# Refining a minibinder against a polyketide cyclase/dehydrase and lipid transport protein

The target is a polyketide cyclase/dehydrase and lipid transport protein.

Target sequence: MNAIIVKQEFNAPVDQVFDLLSKHATYNQAFAPIQVVRVKDSADPERPDGLGSIRRMGFGPIKPIQEEITLLEENKKIEYKLIKNPLIKHHIGRIEFEELAPNKTLVIYTIELKAKIPFVSKLILAQLKAAITLGFSKLAKSFT

Starting binder: SAEELLNLLAFFDAVGTKDPEVAKLYVKVAMAKNKEEKIKAIDEHLSYLKKSYPKVYKRYVKVFEALKKELQ

Computed backbone of the complex, before any changes:
Amino acid sequence: MNAIIVKQEFNAPVDQVFDLLSKHATYNQAFAPIQVVRVKDSADPERPDGLGSIRRMGFGPIKPIQEEITLLEENKKIEYKLIKNPLIKHHIGRIEFEELAPNKTLVIYTIELKAKIPFVSKLILAQLKAAITLGFSKLAKSFT
Amino acid sequence: SAEELLNLLAFFDAVGTKDPEVAKLYVKVAMAKNKEEKIKAIDEHLSYLKKSYPKVYKRYVKVFEALKKELQ
């Protein structure tokens, strides 16, 4: 299995859900206890977490995972990729937003990942699916 | 390398379990200064998974043991 998909409904307008999920700091809460920090700003000073920004994830001084925002379509789609990891041959993260109603948004989170060793991909994707499922469910509950 | 794969897999175990104790065990694995320390840290990681997250343990134990063998 080279991909996972997690779907989550939010009881909020699409612009609010997009704003929440387009900020790197949100993922500190969604993936706790892992720490997420922006290490490179985007070129847009009003949107430092925007296109081309880079975040690192880990614990204290050990933050081995680096991801770059590669696509940002307002209220529609966010894409990112893992960078500087020799063990991963291919990786894309994709978060898509669908307005179901004025105050109801469907989020579709897809991760494609192919590690150098095939069965490692399956192990990593299983843990990502668990973390995203629980983390996004918790984020969604923060809306009424 | 086997060392890098062990670090990566332990990291994602911390991600998936969301357990601060698994995160601490990952840090021990990642910061191990030699093969003997890393093997000991992985054994602690596996022992905790076996007790607290048996489904995760069952998925990972064979790959962790194979990678430990590559370290000697």
């Amino acid at each position: 299995m080279n991909a996972i998909i997690v779907k989550q409904e939010f009881n909020a307008p699409v612009d609010q859900v997009f704003d929440l999920l387009s900020k790197h700091a949100t993922y500190n809460q969604a993936f706790a206890p892992i720490q997420v920090v922006r290490v490179k700003d985007s070129a847009d000073p009003e949107r430092p977490d925007g296109l081309g920004s880079i975040r690192r994830m880990g614990f204290g001084p050990i933050k081995p995972i680096q991801e770059e925002i590669t696509l940002l379509e307002e209220n529609k789609k966010i894409e990112y990729k893992l960078i500087k990891n020799p063990l991963i041959k291919h990786h894309i993260g994709r978060i898509e937003f669908e307005e179901l109603a004025p105050n109801k948004t469907l989020v579709i989170y897809t991760i494609e990942l192919k590690a150098k060793i095939p069965f490692v991909s399956k192990l990593i994707l299983a843990q990502l699916k668990a973390a995203i499922t629980l983390g996004f469910s918790k984020l969604a509950k923060s809306f009424t | 390398s086997a060392e890098e794969l062990l670090n990566l897999l332990a990291f994602f175990d911390a991600v998936g379990t969301k357990d601060p104790e698994v995160a601490k065990l990952y840090v021990k694995v990642a910061m191990a200064k030699n093969k003997e320390e890393k093997i000991k840290a992985i054994d602690e990681h596996l022992s905790y998974l076996k007790k607290s997250y048996p489904k995760v343990y069952k998925r990972y134990v064979k790959v962790f043991e194979a990678l430990k063998k590559e370290l000697q």

All structures and binding outcomes here are computed predictions, untested by experiment.

## 1. Phe12 to Asn, Ala66 to Ile

In the binder's first helix, Phe12 rests against target Ile124, Gln127 and Leu128, while Ala66 in helix 4 has no steady partner. Put simply, the pair is predicted to make the binder stick more tightly, and this becomes the current lead.

Asn12 gives up target Leu128 but hydrogen-bonds to the backbone of Ile124. That bond may help, though neither substitution is tested alone.

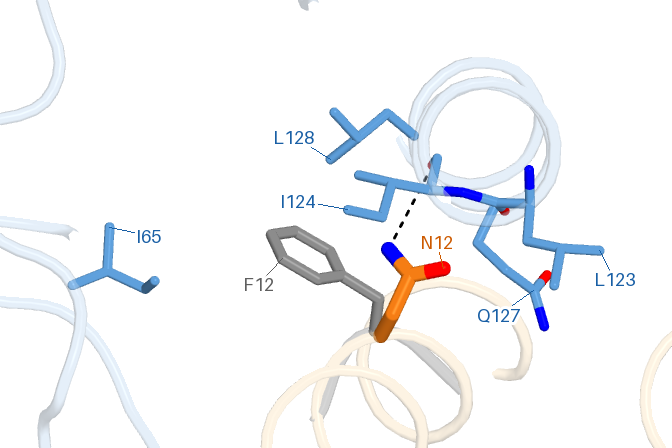
Phe12 to Asn, with the old side chain gray, the new one orange, and target residues including Ile124, Gln127 and Leu128 blue. In every panel, a dashed line is a polar contact in that particular model; some don't hold up in repeat predictions, and the text doesn't count them.

## 2. Asn7 to Ser, Asn12 to Phe

Binder Asn7 makes no lasting contact, and Asn12 touches target Ile124 and Gln127. This variant's modelled interface binds better, so both substitutions carry forward.

The restored Phe12 regains target Leu128, which cautions against crediting Asn12 in step 1. Only Ser7 and Ile66 now differ from the start, and their contacts don't explain the net gain.

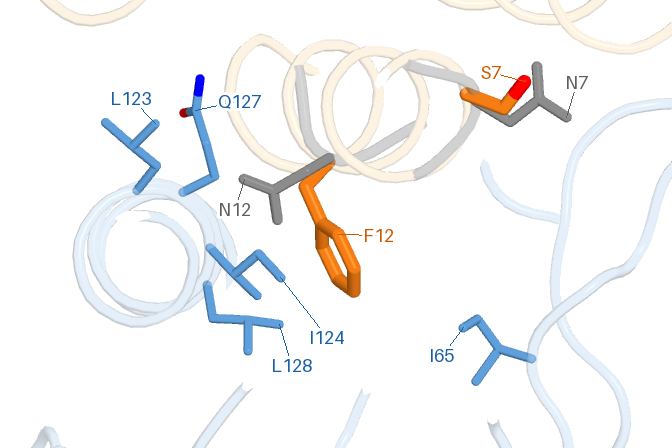
Asn12 to Phe and Asn7 to Ser, with target Ile124, Gln127 and Leu128.

## 3. Ala23 to His, Tyr26 to Leu

Both helix 2 residues lie against target Phe59, and Tyr26 also meets target Ile62. After these substitutions, the binder is expected to show a large loss in affinity, and the current lead stays.

No reliable bound arrangement emerges. Histidine may crowd target Phe59, or the tyrosine ring may be missed.

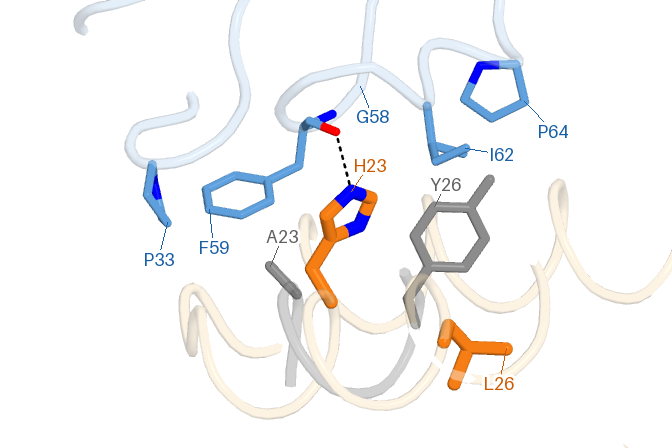
Ala23 to His and Tyr26 to Leu, with target Phe59, Ile62 and Pro64.

## 4. Leu8 to Met, Val15 to Trp, Lys18 to Ile

In helix 1, Leu8 touches target Leu87 and Ile124, and Val15 touches target Phe59. Lys18, in the following loop, hydrogen-bonds to the target backbone at Ala30 and Ala131. The predicted call is reduced binding, so the set is dropped.

Met8 keeps the same partners, and Trp15 reaches a hydrophobic patch including target Phe31, Ile34 and Met57. Ile18 cannot make lysine's hydrogen bonds, a loss that may outweigh the added packing.

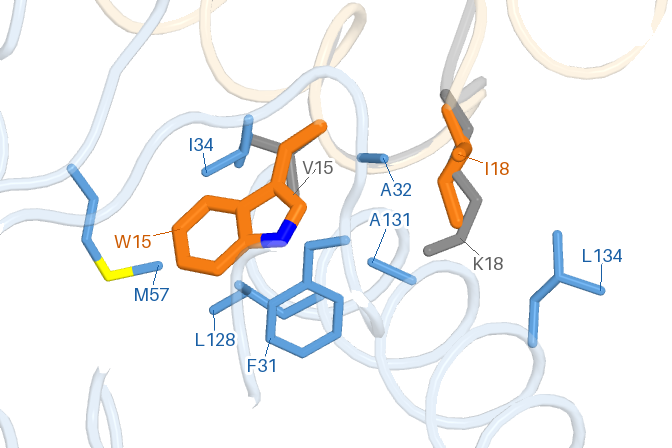
Lys18 to Ile and Val15 to Trp, with target Phe31, Ile34, Met57 and Leu134.

## 5. Tyr60 to Asn

From helix 4, Tyr60 leans on target Leu123 and Gln127 and hydrogen-bonds to the Leu123 backbone. In predicted binding, asparagine makes the binder superior to the current lead, and it is kept.

Asn60 only grazes those residues, but binder Leu9 now reaches target Val120, and binder Arg59 reaches target Ala126. Removing the bulky ring may let the neighboring side chains settle closer.

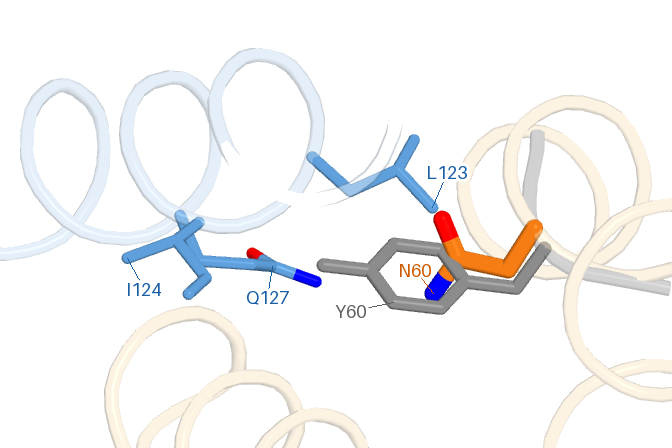
Tyr60 to Asn, with target Leu123, Ile124 and Gln127.

## 6. Phe11 to Leu, Val27 to Tyr

Phe11 in helix 1 nestles among target Gly58, Phe59, Pro64 and Ile65, and Val27 in helix 2 touches target Phe59. Simply put, the modelled binder sticks far less tightly, and neither substitution is kept.

The binder can no longer be placed with confidence. Leucine may underfill the ring's space, or tyrosine may be too large at position 27.

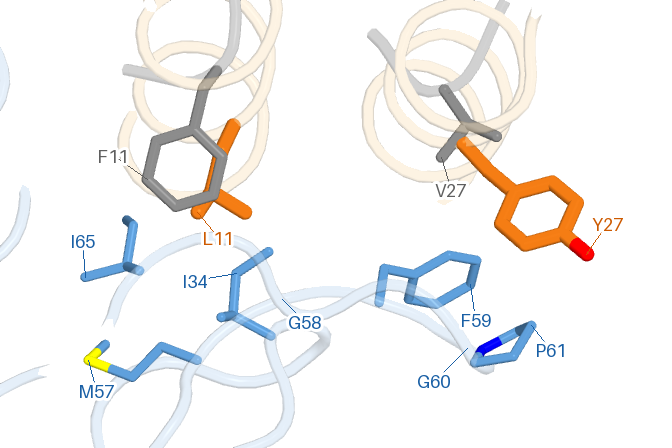
Phe11 to Leu and Val27 to Tyr, with target Gly58, Phe59 and Ile65.

## 7. Ala2 to Ile, Leu5 to Phe, Tyr53 to Phe

Early in helix 1, Leu5 contacts target Leu87 and Val120. Binder Ala2 and loop residue Tyr53 have no steady partners. For this variant, the interface is computed to bind better, making it the current lead.

Phe5 adds target Lys116 and Ile117, Ile2 brushes that same isoleucine, and Phe53 stays off the interface. Elsewhere, binder Phe11 and Val15 trade target Phe59 for Ile34. Fuller coverage by the Phe5 ring is a plausible reason, though its effect isn't isolated.

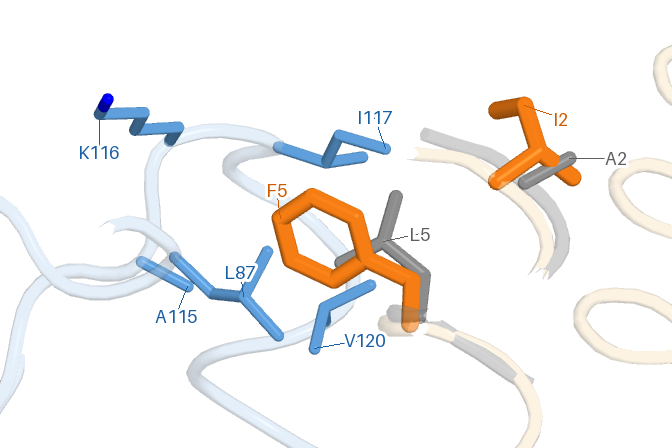
Leu5 to Phe and Ala2 to Ile, with target Leu87, Lys116, Ile117 and Val120.

## 8. Gly16 to Met

Gly16, late in helix 1, skims target Gln127, Ala130 and Ala131. After the substitution, predicted affinity falls far below that of the current lead, so glycine stays.

Met16 presses on target Gln127 and Ala130, while binder Leu9, Phe12 and Val15 lose target Val120, Ile65 and Ile34, respectively. A long side chain probably wedges the two helices out of their close fit.

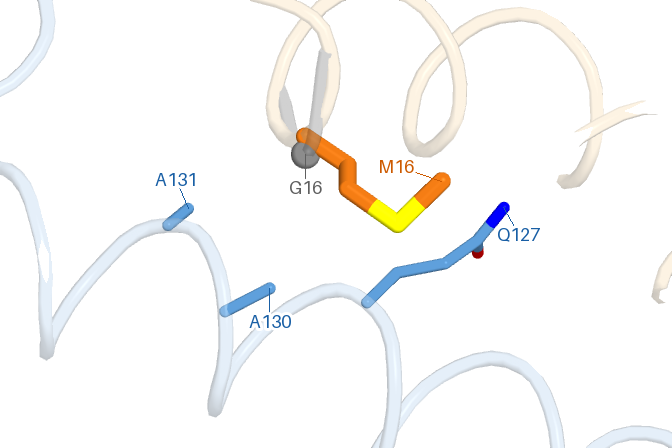
Gly16 to Met, with target Gln127, Ala130 and Ala131.

## 9. Val63 to Ile

Val63 in helix 4 sits against target Phe119 and Leu123. The prediction here is that isoleucine reduces binding, and valine is retained.

Ile63 has the same partners, so the contacts don't explain the loss.

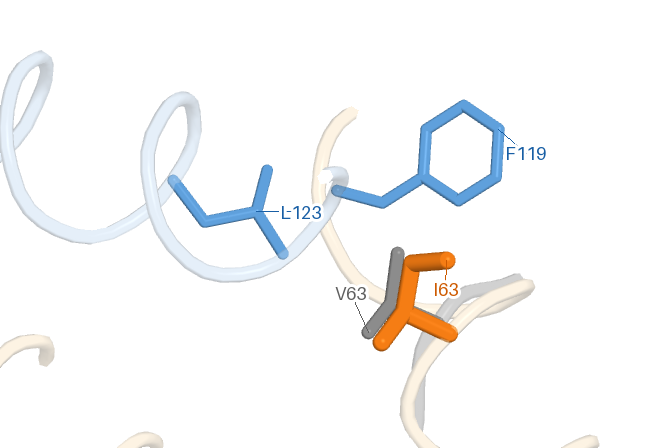
Val63 to Ile, with target Phe119 and Leu123.

## 10. Ala23 to Phe, Ile66 to Ser

Binder Ala23 contacts target Phe59, and Ile66 now lightly brushes target Phe119. For binding the target, the pair is expected to be inferior to the current lead and is set aside.

Phe23 adds target Pro33 and Ile34, but binder Pro20 loses Pro33 and binder Lys18 loses its bond to target Ala131. Ser66 has no steady contact. The ring may displace its neighbors, though serine could share the blame.

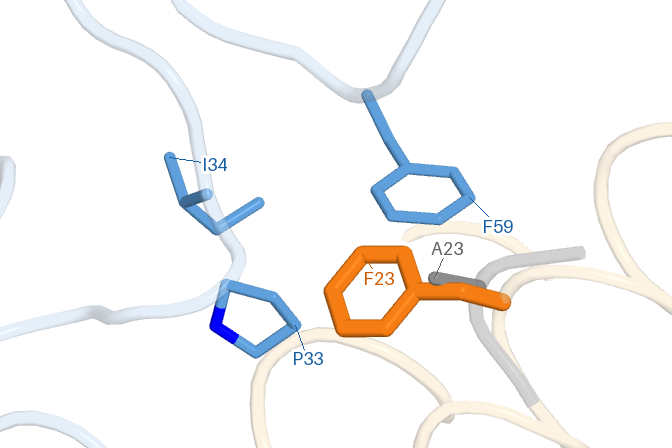
Ala23 to Phe, with target Pro33, Ile34 and Phe59.

## 11. Phe11 to Ile

Binder Phe11 now lies among target Ile34, Gly58, Pro64 and Ile65. In short, isoleucine is predicted to make the binder stick much less tightly, and it is rejected.

No dependable docking remains. Together with step 6, this suggests that the site needs a broad, flat ring that branched aliphatic side chains cannot mimic.

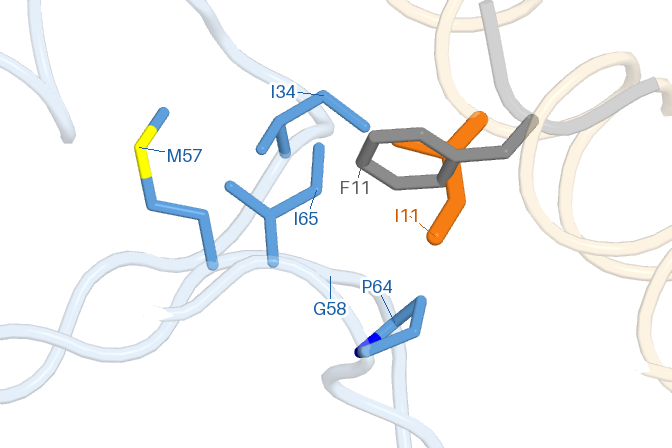
Phe11 to Ile, with target Ile34, Gly58, Pro64 and Ile65.

## 12. Asp13 to Phe

Asp13 in helix 1 hydrogen-bonds to target Gln127. For the phenylalanine variant, the modelled interface binds far worse, leaving the current lead in place.

The bound position becomes uncertain. Phenylalanine cannot replace the carboxylate as a partner for the glutamine amide, and its bulk may also interfere.

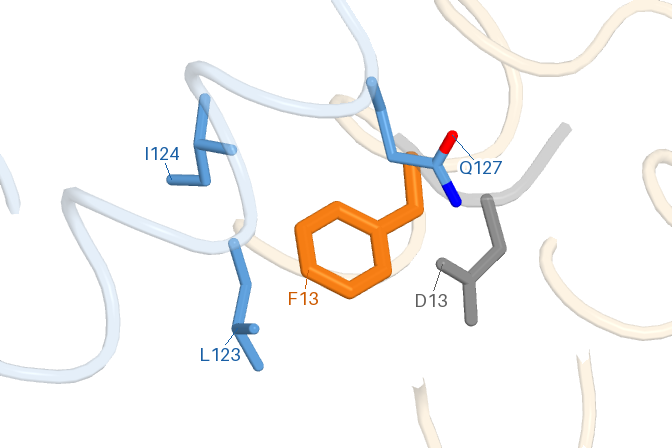
Asp13 to Phe, overlaid on the earlier design's pose, with target Leu123, Ile124 and Gln127.

## 13. Asp13 to Leu, Lys18 to Leu, Lys24 to Trp

Binder Asp13 bonds to target Gln127, Lys18 bonds to target Ala30 and Ala131, and Lys24 in helix 2 lies along target Phe59. With these substitutions, the binder shows a steep loss in computed affinity, and none carries forward.

No convincing complex forms in the model. Both leucines remove hydrogen-bonding groups, a likely cost given steps 4 and 12, although Trp24 may contribute.

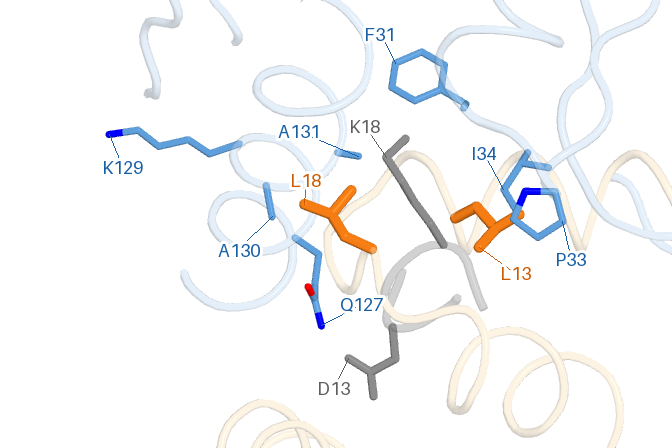
Lys18 to Leu and Asp13 to Leu, overlaid on the earlier design's pose, with target Phe31, Gln127 and Ala131.

## 14. Phe5 to Val, Pro20 to Ala, Asn60 to Leu

Binder Phe5 covers target Leu87, Lys116, Ile117 and Val120. Pro20 in helix 2 meets target Pro33, and Asn60 now rests on target Leu123. The predicted verdict is weaker binding, so the current lead stands.

Val5 loses target Lys116 and Val120, and Ala20 only grazes target Pro33 and Phe59. Leu60 keeps target Leu123, but binder Arg59 loses it. Thinner packing at any of these sites could be responsible.

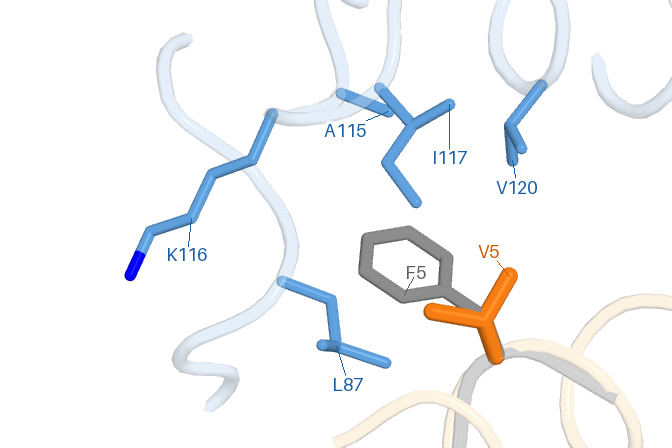
Phe5 to Val, with target Leu87, Lys116, Ile117 and Val120.

## 15. Ala23 to His

Binder Ala23, against target Phe59, is now changed alone. In predicted binding, histidine leaves the binder far inferior to the current lead, and alanine stays.

His23 still touches target Phe59, but binder Pro20 and Lys24 lose their packing, and Lys18 loses its bond to target Ala131. The same losses accompany Phe23 in step 10, suggesting that size is the problem, perhaps compounded by histidine's polarity.

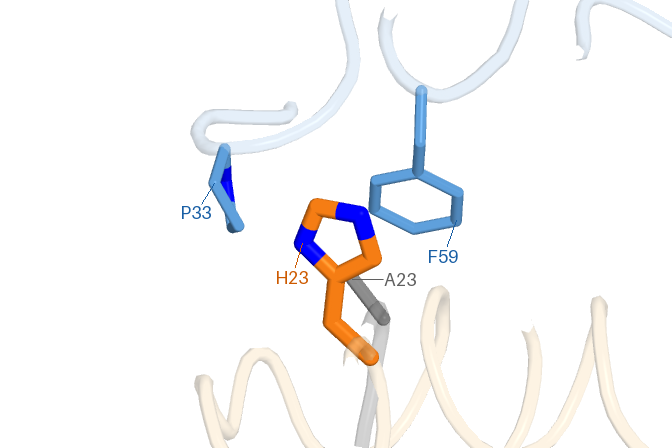
Ala23 to His, with target Pro33 and Phe59.

## 16. Lys18 to Trp

Besides its backbone bonds to target Ala30 and Ala131, binder Lys18 lies against target Leu134. Put plainly, tryptophan is expected to make the binder stick far less tightly, and it is discarded.

Trp18 spreads onto target Phe31, Gly135 and Lys138 but makes neither bond, and binder Phe11 and Val15 lose target Ile34. Wider contact apparently cannot replace the lysine amine's bonds to backbone carbonyls.

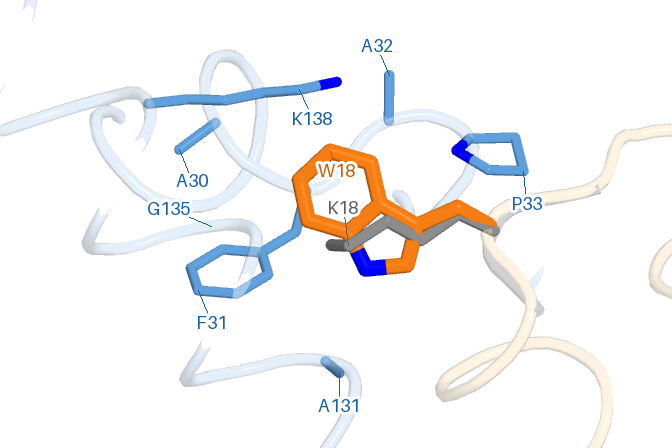
Lys18 to Trp, with target Ala30, Phe31, Ala131, Gly135 and Lys138.

## What this target wants from a binder

The best design comes from step 7 and is predicted to bind far better than the start, with a confidently modelled interface. It carries Ala2 to Ile, Leu5 to Phe, Asn7 to Ser, Tyr53 to Phe, Tyr60 to Asn and Ala66 to Ile.

Final binder: SIEEFLSLLAFFDAVGTKDPEVAKLYVKVAMAKNKEEKIKAIDEHLSYLKKSFPKVYKRNVKVFEILKKELQ

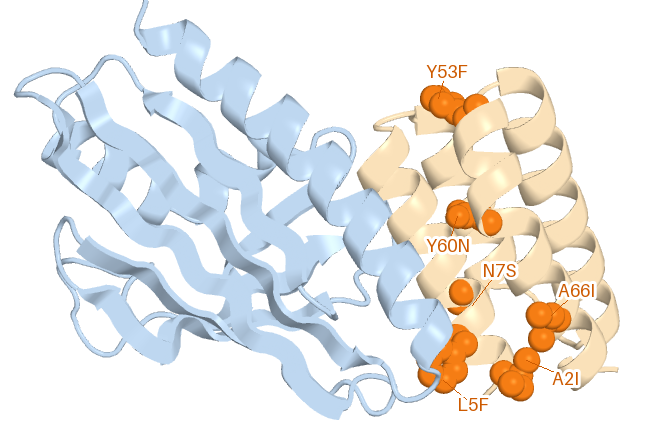
The final complex, with the target pale blue, the binder pale orange and side chains that differ from the start as orange spheres.

The predictions favor a hydrophobic face on binder helix 1. Phe5, Leu8, Leu9 and Phe12 cover the target surface formed by Leu87, Val120, Leu123, Ile124 and Leu128, while binder position 11 appears to need its aromatic ring beside target Pro64 and Ile65. They also favor polar anchors, with binder Asp13 bonding to target Gln127 and binder Lys18 to the target backbone at Ala30 and Ala131.

Helix 2 covers target Phe59 and Ile62, and helix 4 covers target Phe119 and Leu123. At close approaches, the models prefer compact binder residues: Gly16, Ala23, Asn60 over tyrosine and Val63 over isoleucine. They argue against adding bulk at positions 16 or 23, removing the ring at 11, or trading either polar anchor for a hydrophobic side chain, even one that touches more of the target.